Biochemist: How does a small helical binder grip a surface where hydrophobic patches lie beside a cluster of carboxylates? That is the problem posed by this chemotaxis phosphatase CheX-like protein from Micrococcales.

The target is: MSALDTTLIADPAQILGVAQDVFAALIDDGEVLVHEGVAPESFANPVTAWVDMRRADSSHGVRTMVRAEEADAHLVVRALLRMEPDEPVGEEDLVDAFGEIANVVGGNLKSLLPEHAELTLPTVAAEPPVLAHEMMVAQTPLAWRGACFVISLWMLV

The starting binder is: SDDEDFREFLEYELDYLEQFLKRKSDEFPEEQLEDFRKRIDDIREDIEEGVDDRDEFMKRLRDLVVGVLWSKREGRELRER

In silico complex, binder last:
């Protein structure tokens, strides 16, 4: 019984393409506005959303994480929910909308796997559970309308 | 392959939204829950007939996602009046 094969989805070009498709479809009315970004050295006030995919018969899995500075995450939330530019983003809106971004990104990546796997519900928090750096399979920095975010994949044991 | 991948994505997201509605059912008016469930089912039926226009299916999915999230926000605001 093999672990999930992440070769295809760990490719930065594939992750970029998925992000472009998701944002164009859900937020940008068909326009492709996501492009390669630069990884920040650190996040001052991070927001992280993640979903896990795993086979029903295995404890091994893959975590898809979307991480951004809080102000950037709020920009994405406002755009998805068609909010006013300076409208405050409440905690429930952040969890629902930023979590949905992680869910749709993770679902797109899952659909590219040769094996069937299940996704968990999204979780949103400032700091995810600590994972050893060696578990990271991919890290792809992206930019959207001046907002920066990072999509990363992690092998779960 | 690409068409099969897109179909699986649509099915996954519709299943997720259905579960979201079940878990958060107390936060929605019953009439809106019934409407969202019907819209999910309609999209599922159309997927079974074939995904011939990806852009149209994505627009329908977006409207559903945004509608669900806005409905939940609206219900929260009414309770907090």
């Amino acid at each position: 019984m093999s672990a999930l094969d992440t070769t295809l989805i760990a490719d930065p070009a594939q992750i970029l393409g998925v992000a472009q498709d998701v944002f164009a479809a859900l937020i940008d009315d068909g326009e492709v506005l996501v492009h390669e970004g630069v990884a920040p050295e650190s996040f001052a006030n991070p927001v992280t959303a993640w979903v896990d995919m795993r086979r029903a018969d295995s404890s091994h899995g893959v975590r898809t994480m979307v991480r951004a500075e809080e102000a950037d995450a709020h920009l994405v939330v406002r755009a998805l929910l068609r909010m006013e530019p300076d409208e405050p983003v409440g905690e429930e809106d952040l969890v629902d909308a930023f979590g949905e971004i992680a869910n749709v990104v993770g679902g797109n990546l899952k659909s590219l796997l040769p094996e069937h796997a299940e996704l968990t519900l999204p979780t949103v928090a400032a700091e995810p559970p600590v994972l050893a750096h060696e578990m990271m399979v991919a890290q792809t920095p992206l930019a959207w309308r001046g907002a920066c975010f990072v999509i990363s994949l992690w092998m779960l044991v | 392959s690409d068409d099969e991948d897109f179909r699986e994505f649509l099915e996954y997201e519709l299943d997720y939204l259905e579960q979201f509605l079940k878990r958060k059912s107390d936060e929605f008016p019953e009439e809106q829950l019934e409407d969202f469930r019907k819209r999910i089912d309609d999209i599922r039926e159309d997927i079974e007939e074939g995904v011939d226009d990806r852009d149209e299916f994505m627009k329908r999915l977006r409207d559903l996602v945004v509608g669900v999230l806005w409905s939940k926000r609206e219900g929260r605001e009414l309770r907090e009046r």

Structural biologist: It lays its first and third helices against the site. All the structures and binding outcomes here are computer predictions, not measurements. Each mutant is compared with the template, the best design so far.

Biochemist: Take Glu13Leu. The binder's Glu13 hydrogen-bonds to target Asn103 but sits near the like charge of Glu100.

Structural biologist: Predicted affinity is essentially unchanged. Leucine packs against target Val104, and losing the hydrogen bond may offset any relief from repulsion. The template stays.

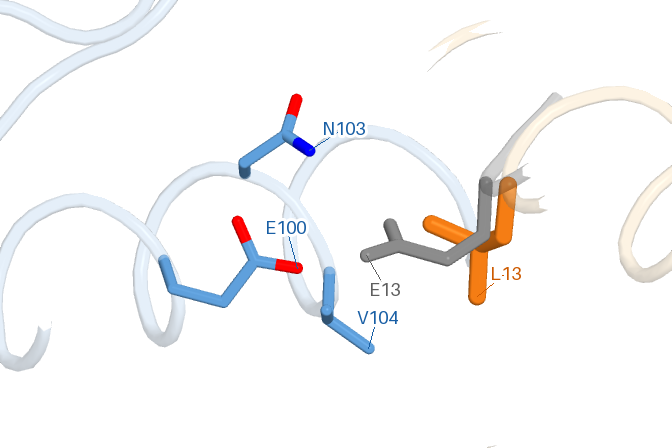
Glu13Leu beside target Glu100, Asn103 and Val104, with the old side chain gray, the new one orange and target residues blue. Only one of the repeated predictions is pictured each time, with dashes for its possible hydrogen bonds; only those that persist from model to model count as bonds in the text.

Biochemist: What about Met58Gly, in the third helix? Methionine rests on target Ala25.

Structural biologist: It is computed to be neutral and is not kept. Glycine hardly reaches Ala25, so that packing seems dispensable.

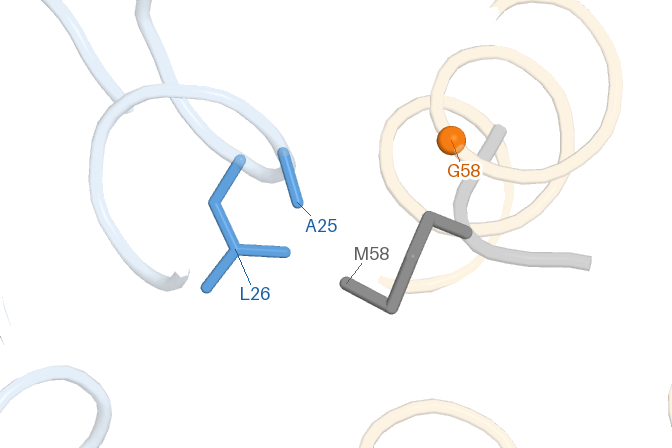
Met58Gly near target Ala25 and Leu26.

Biochemist: And Tyr12Phe? This first-helix tyrosine hydrogen-bonds to target Asn103 and lies against Gly107, Lys110 and Leu119.

Structural biologist: The mutant is predicted to bind about as well, so tyrosine stays. Phenylalanine packs on Asn103 and Leu119, and the hydroxyl apparently adds little.

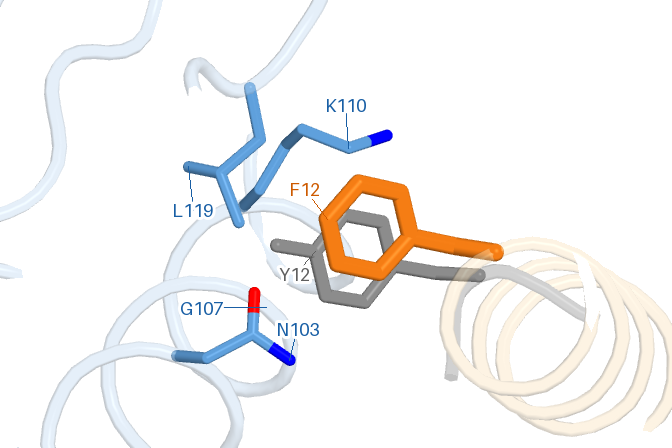
Tyr12Phe among target Asn103, Gly107, Lys110 and Leu119.

Biochemist: Phe9Tyr adds a hydroxyl to a ring that contacts target Val104 and Asn108.

Structural biologist: That is expected to hurt, and we keep phenylalanine. Tyrosine holds Val104 but loses Asn108, perhaps because accommodating a polar tip displaces the ring.

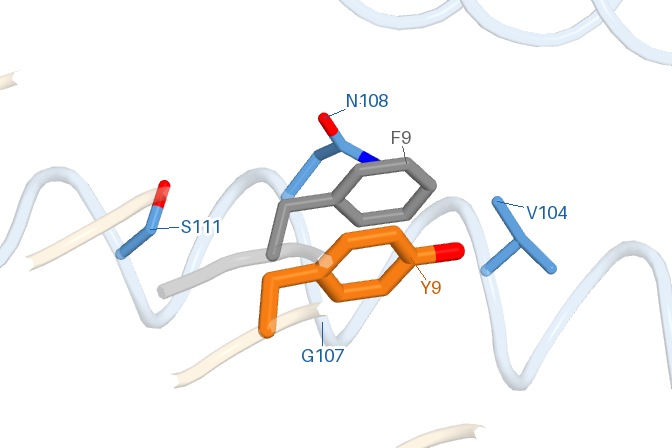
Phe9Tyr with target Val104, Gly107, Asn108 and Ser111.

Biochemist: Consider Leu69Asn with Arg76Asn, both in the third helix. Leu69 nestles against target Leu81, Asp96 and Ala97, while Arg76 forms salt bridges with Glu92 and Asp93.

Structural biologist: The pair is predicted to destabilize the complex severely and is dropped. No reliable binding arrangement emerges. Asparagine is probably too polar to replace leucine, and it lacks arginine's reach and charge, but the effects can't be separated.

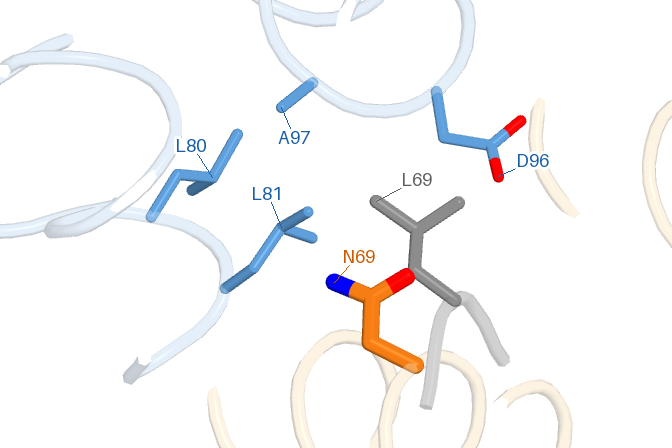
Leu69Asn, one mutation of the pair, with target Leu80, Leu81, Asp96 and Ala97.

Biochemist: What does Val65Ile do? The valine leans on target Glu100.

Structural biologist: This mutant is predicted to bind better and becomes the template. Isoleucine touches the same glutamate, so the contacts don't explain the gain, though the extra carbon may fill space more snugly.

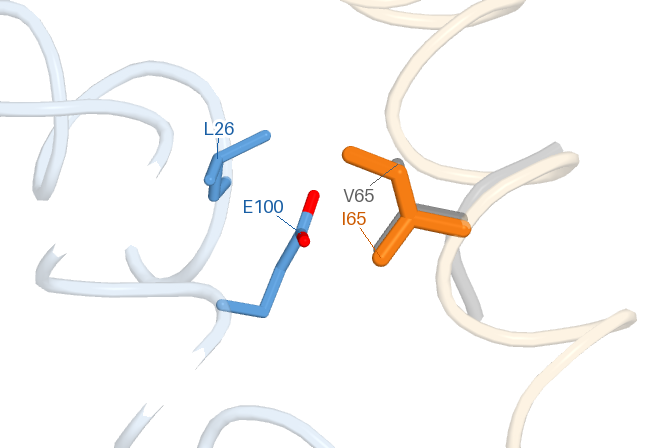
Val65Ile near target Leu26 and Glu100.

Biochemist: Asp52Thr changes a loop residue with no lasting target contact.

Structural biologist: Predicted affinity holds level, and aspartate stays. Threonine doesn't engage the target either.

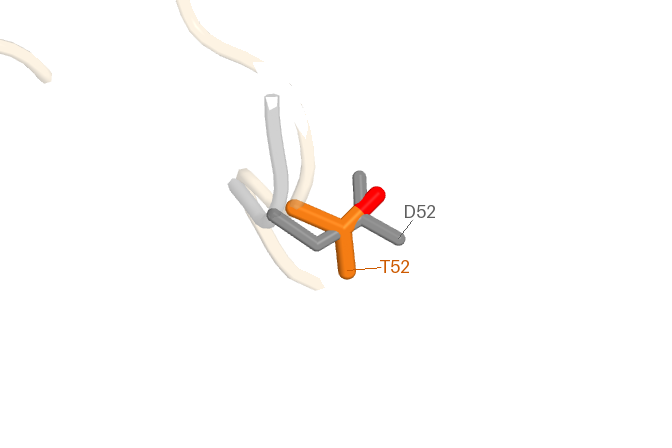
Asp52Thr, with no target residue close enough to draw.

Biochemist: How about Arg73Asn? That arginine, in the third helix, pairs with target Glu87 and Asp93.

Structural biologist: Predicted affinity is far lower, so Arg73 remains. The model finds no convincing placement for the binder. A short, neutral amide can't make salt bridges, which suggests these help anchor the helix.

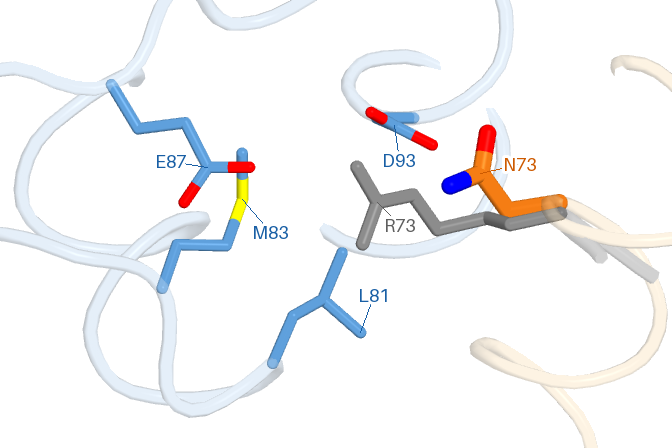
Arg73Asn with target Leu81, Met83, Glu87 and Asp93.

Biochemist: Val66Leu enlarges a side chain that touches target Leu80.

Structural biologist: It is expected neither to help nor to hurt, and valine stays. Leucine meets target Leu81 instead, while binder Leu69 loses touch with Ala97. The packing seems merely redistributed.

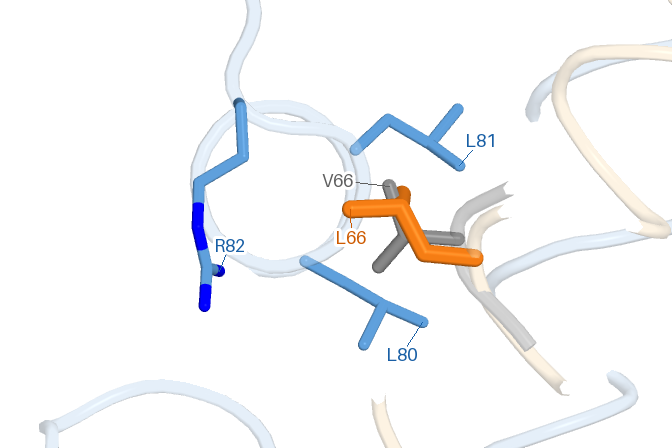
Val66Leu beside target Leu80, Leu81 and Arg82.

Biochemist: Now Glu8Lys with Arg62His. Glu8 grazes target Ser111 and His116. Arg62 packs on Leu26 and pairs with Asp29, though it lies near the positive Arg82.

Structural biologist: Together they are computed to be unfavorable, and neither is kept. Lys8 finds no stable partner. His62 still packs on Leu26 and hydrogen-bonds to its backbone, but the Asp29 salt bridge is gone. That loss or the charge reversal at position 8 could be responsible.

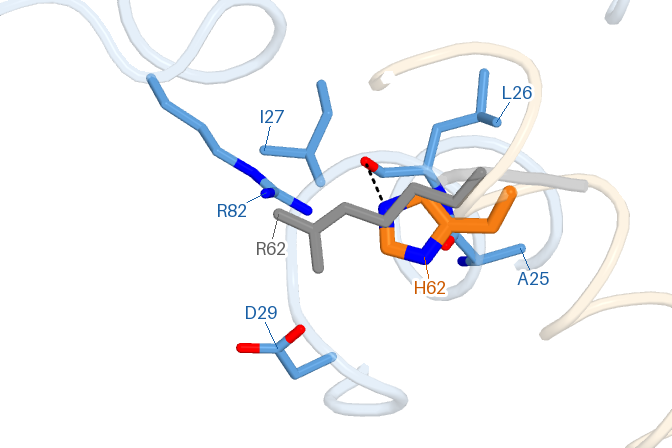
Arg62His, one mutation of the pair, near target Leu26, Asp29 and Arg82.

Biochemist: What about Tyr12Asn with Val66Ile? In this template, Tyr12 hydrogen-bonds to target Asn103 and covers Gly107 and Leu119, and Val66 contacts Leu80.

Structural biologist: Predicted binding barely moves, so the template stands. Asn12 only brushes target Lys110, and Ile66 skims Leu26, Leu80 and Arg82. Binder Tyr16 gains contact with target Glu100, which may compensate.

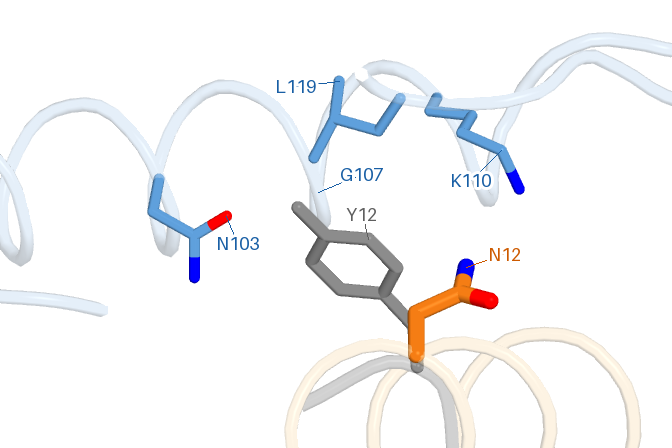
Tyr12Asn, paired here with Val66Ile, among target Asn103, Gly107, Lys110 and Leu119.

Biochemist: And Met58Phe with Trp70Ala? Met58 sits on target Ala25, while Trp70 packs on Leu81 and hydrogen-bonds to its backbone.

Structural biologist: The combination is computed to be neutral and is set aside. Phe58 still meets Ala25, and Ala70 makes no persistent contact. The tryptophan looks less important than its size suggests, unless phenylalanine masks its loss.

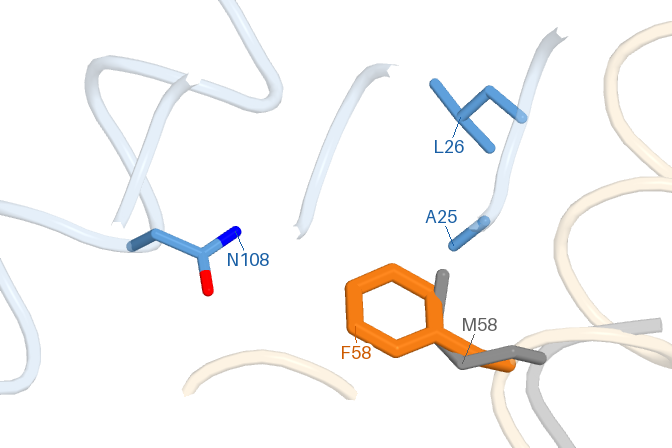
Met58Phe, one mutation of the pair, with target Ala25, Leu26 and Asn108.

Biochemist: What does Tyr12Asn do alone, replacing the ring that lies on target Asn103, Gly107 and Leu119?

Structural biologist: It is predicted to bind much like the template, which we retain. Again asparagine just grazes Lys110, and binder Tyr16 picks up Glu100. Position 12 evidently needn't be aromatic.

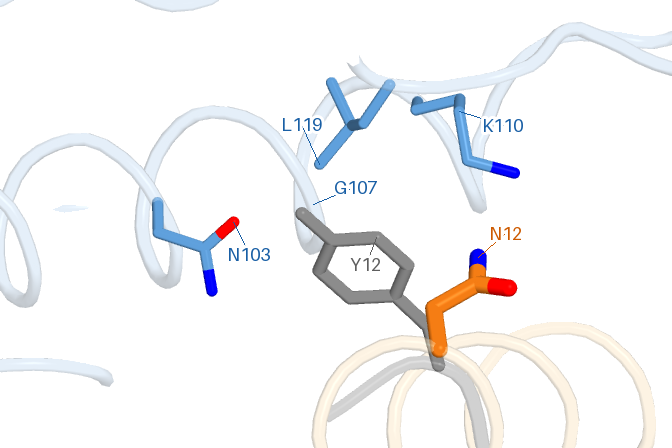
Tyr12Asn alone, with target Asn103, Gly107, Lys110 and Leu119.

Biochemist: Val68Ile alters a third-helix residue that has no regular contact with the target.

Structural biologist: It is predicted to stabilize the complex and joins Ile65 in the template. Isoleucine stays off the target too, so contacts offer no explanation. Better packing within the binder is one possibility.

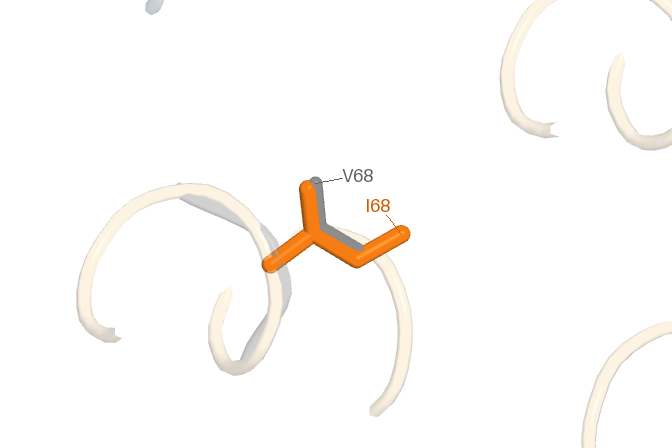
Val68Ile, with no target residue within drawing range.

Biochemist: Consider Glu8His with Arg76Gln. Glu8 now pairs with target Lys110 and touches Ser111, and Arg76 bridges Glu92 and Asp93.

Structural biologist: This mutant is predicted to bind far worse and is discarded. His8 loses steady contact, and Gln76 manages only a hydrogen bond to Glu92. Losing salt bridges on both helices is the likely cause, though each mutation's share is unknown.

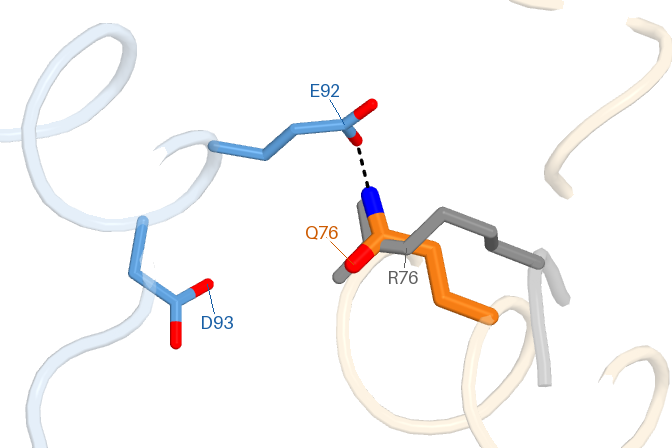
Arg76Gln, one mutation of the pair, facing target Glu92 and Asp93.

Biochemist: And Asp5Ala with Tyr12Asp? Asp5 rests on target Ser111. Tyr12 hydrogen-bonds to Asn103 and packs against Gly107, Lys110 and Leu119.

Structural biologist: These are expected to help, and both enter the template. Ala5 keeps the Ser111 contact, while Asp12 forms a salt bridge with Lys110. Since the similarly sized asparagine makes no difference at position 12, the charge is a plausible reason, but Asp5Ala may contribute too.

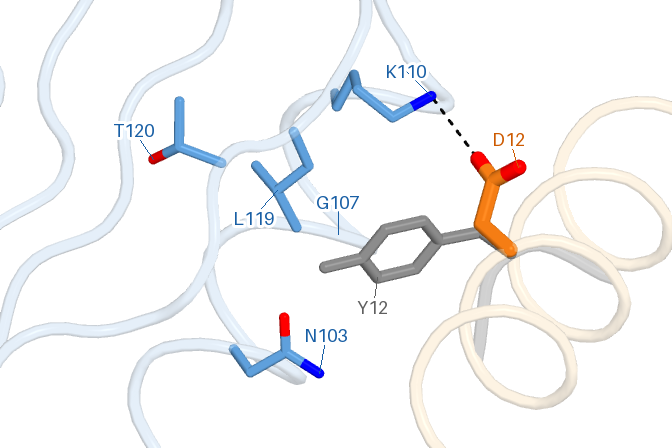
Tyr12Asp, one mutation of the pair, near target Asn103, Gly107, Lys110 and Leu119.

Biochemist: Which design comes out best overall?

Structural biologist: The one carrying Asp5Ala, Tyr12Asp, Val65Ile and Val68Ile. It is predicted to bind far better than the starting binder, with a confidently modelled interface.

Its sequence is: SDDEAFREFLEDELDYLEQFLKRKSDEFPEEQLEDFRKRIDDIREDIEEGVDDRDEFMKRLRDLIVGILWSKREGRELRER

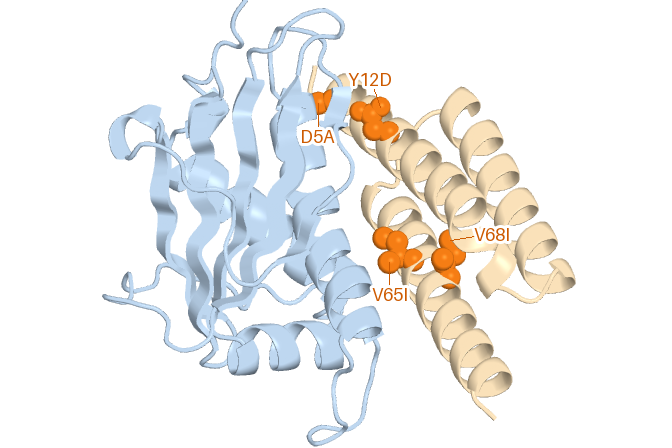
The final complex, with the target pale blue, the binder pale orange and the side chains that differ from the start as orange spheres.

Biochemist: So what does this target want from a binder?

Structural biologist: The predictions favor long, positive side chains on the third helix, facing the target's acidic cluster: Arg73 at Glu87 and Asp93, and Arg76 at Glu92 and Asp93. Lys72, never varied, pairs with Glu92 and Asp96. The first helix needs the opposite charge, with Glu8 and Asp12 meeting target Lys110.

Between these charged ends, the modelled interface favors hydrophobic residues: Phe9 on target Val104, Ile65 on Leu26 and Glu100, and Leu69 on Leu81 and Ala97, supported by Ile68 off the interface. Binder positions 13, 52, 58 and 66 tolerate the replacements tried.

The predictions argue against a hydroxyl on Phe9 and, most strongly, against a short neutral residue in place of Arg73. Avoid stripping the charge from Glu8, Arg62 or Arg76, or making Leu69 polar, although the evidence there comes only from paired mutations.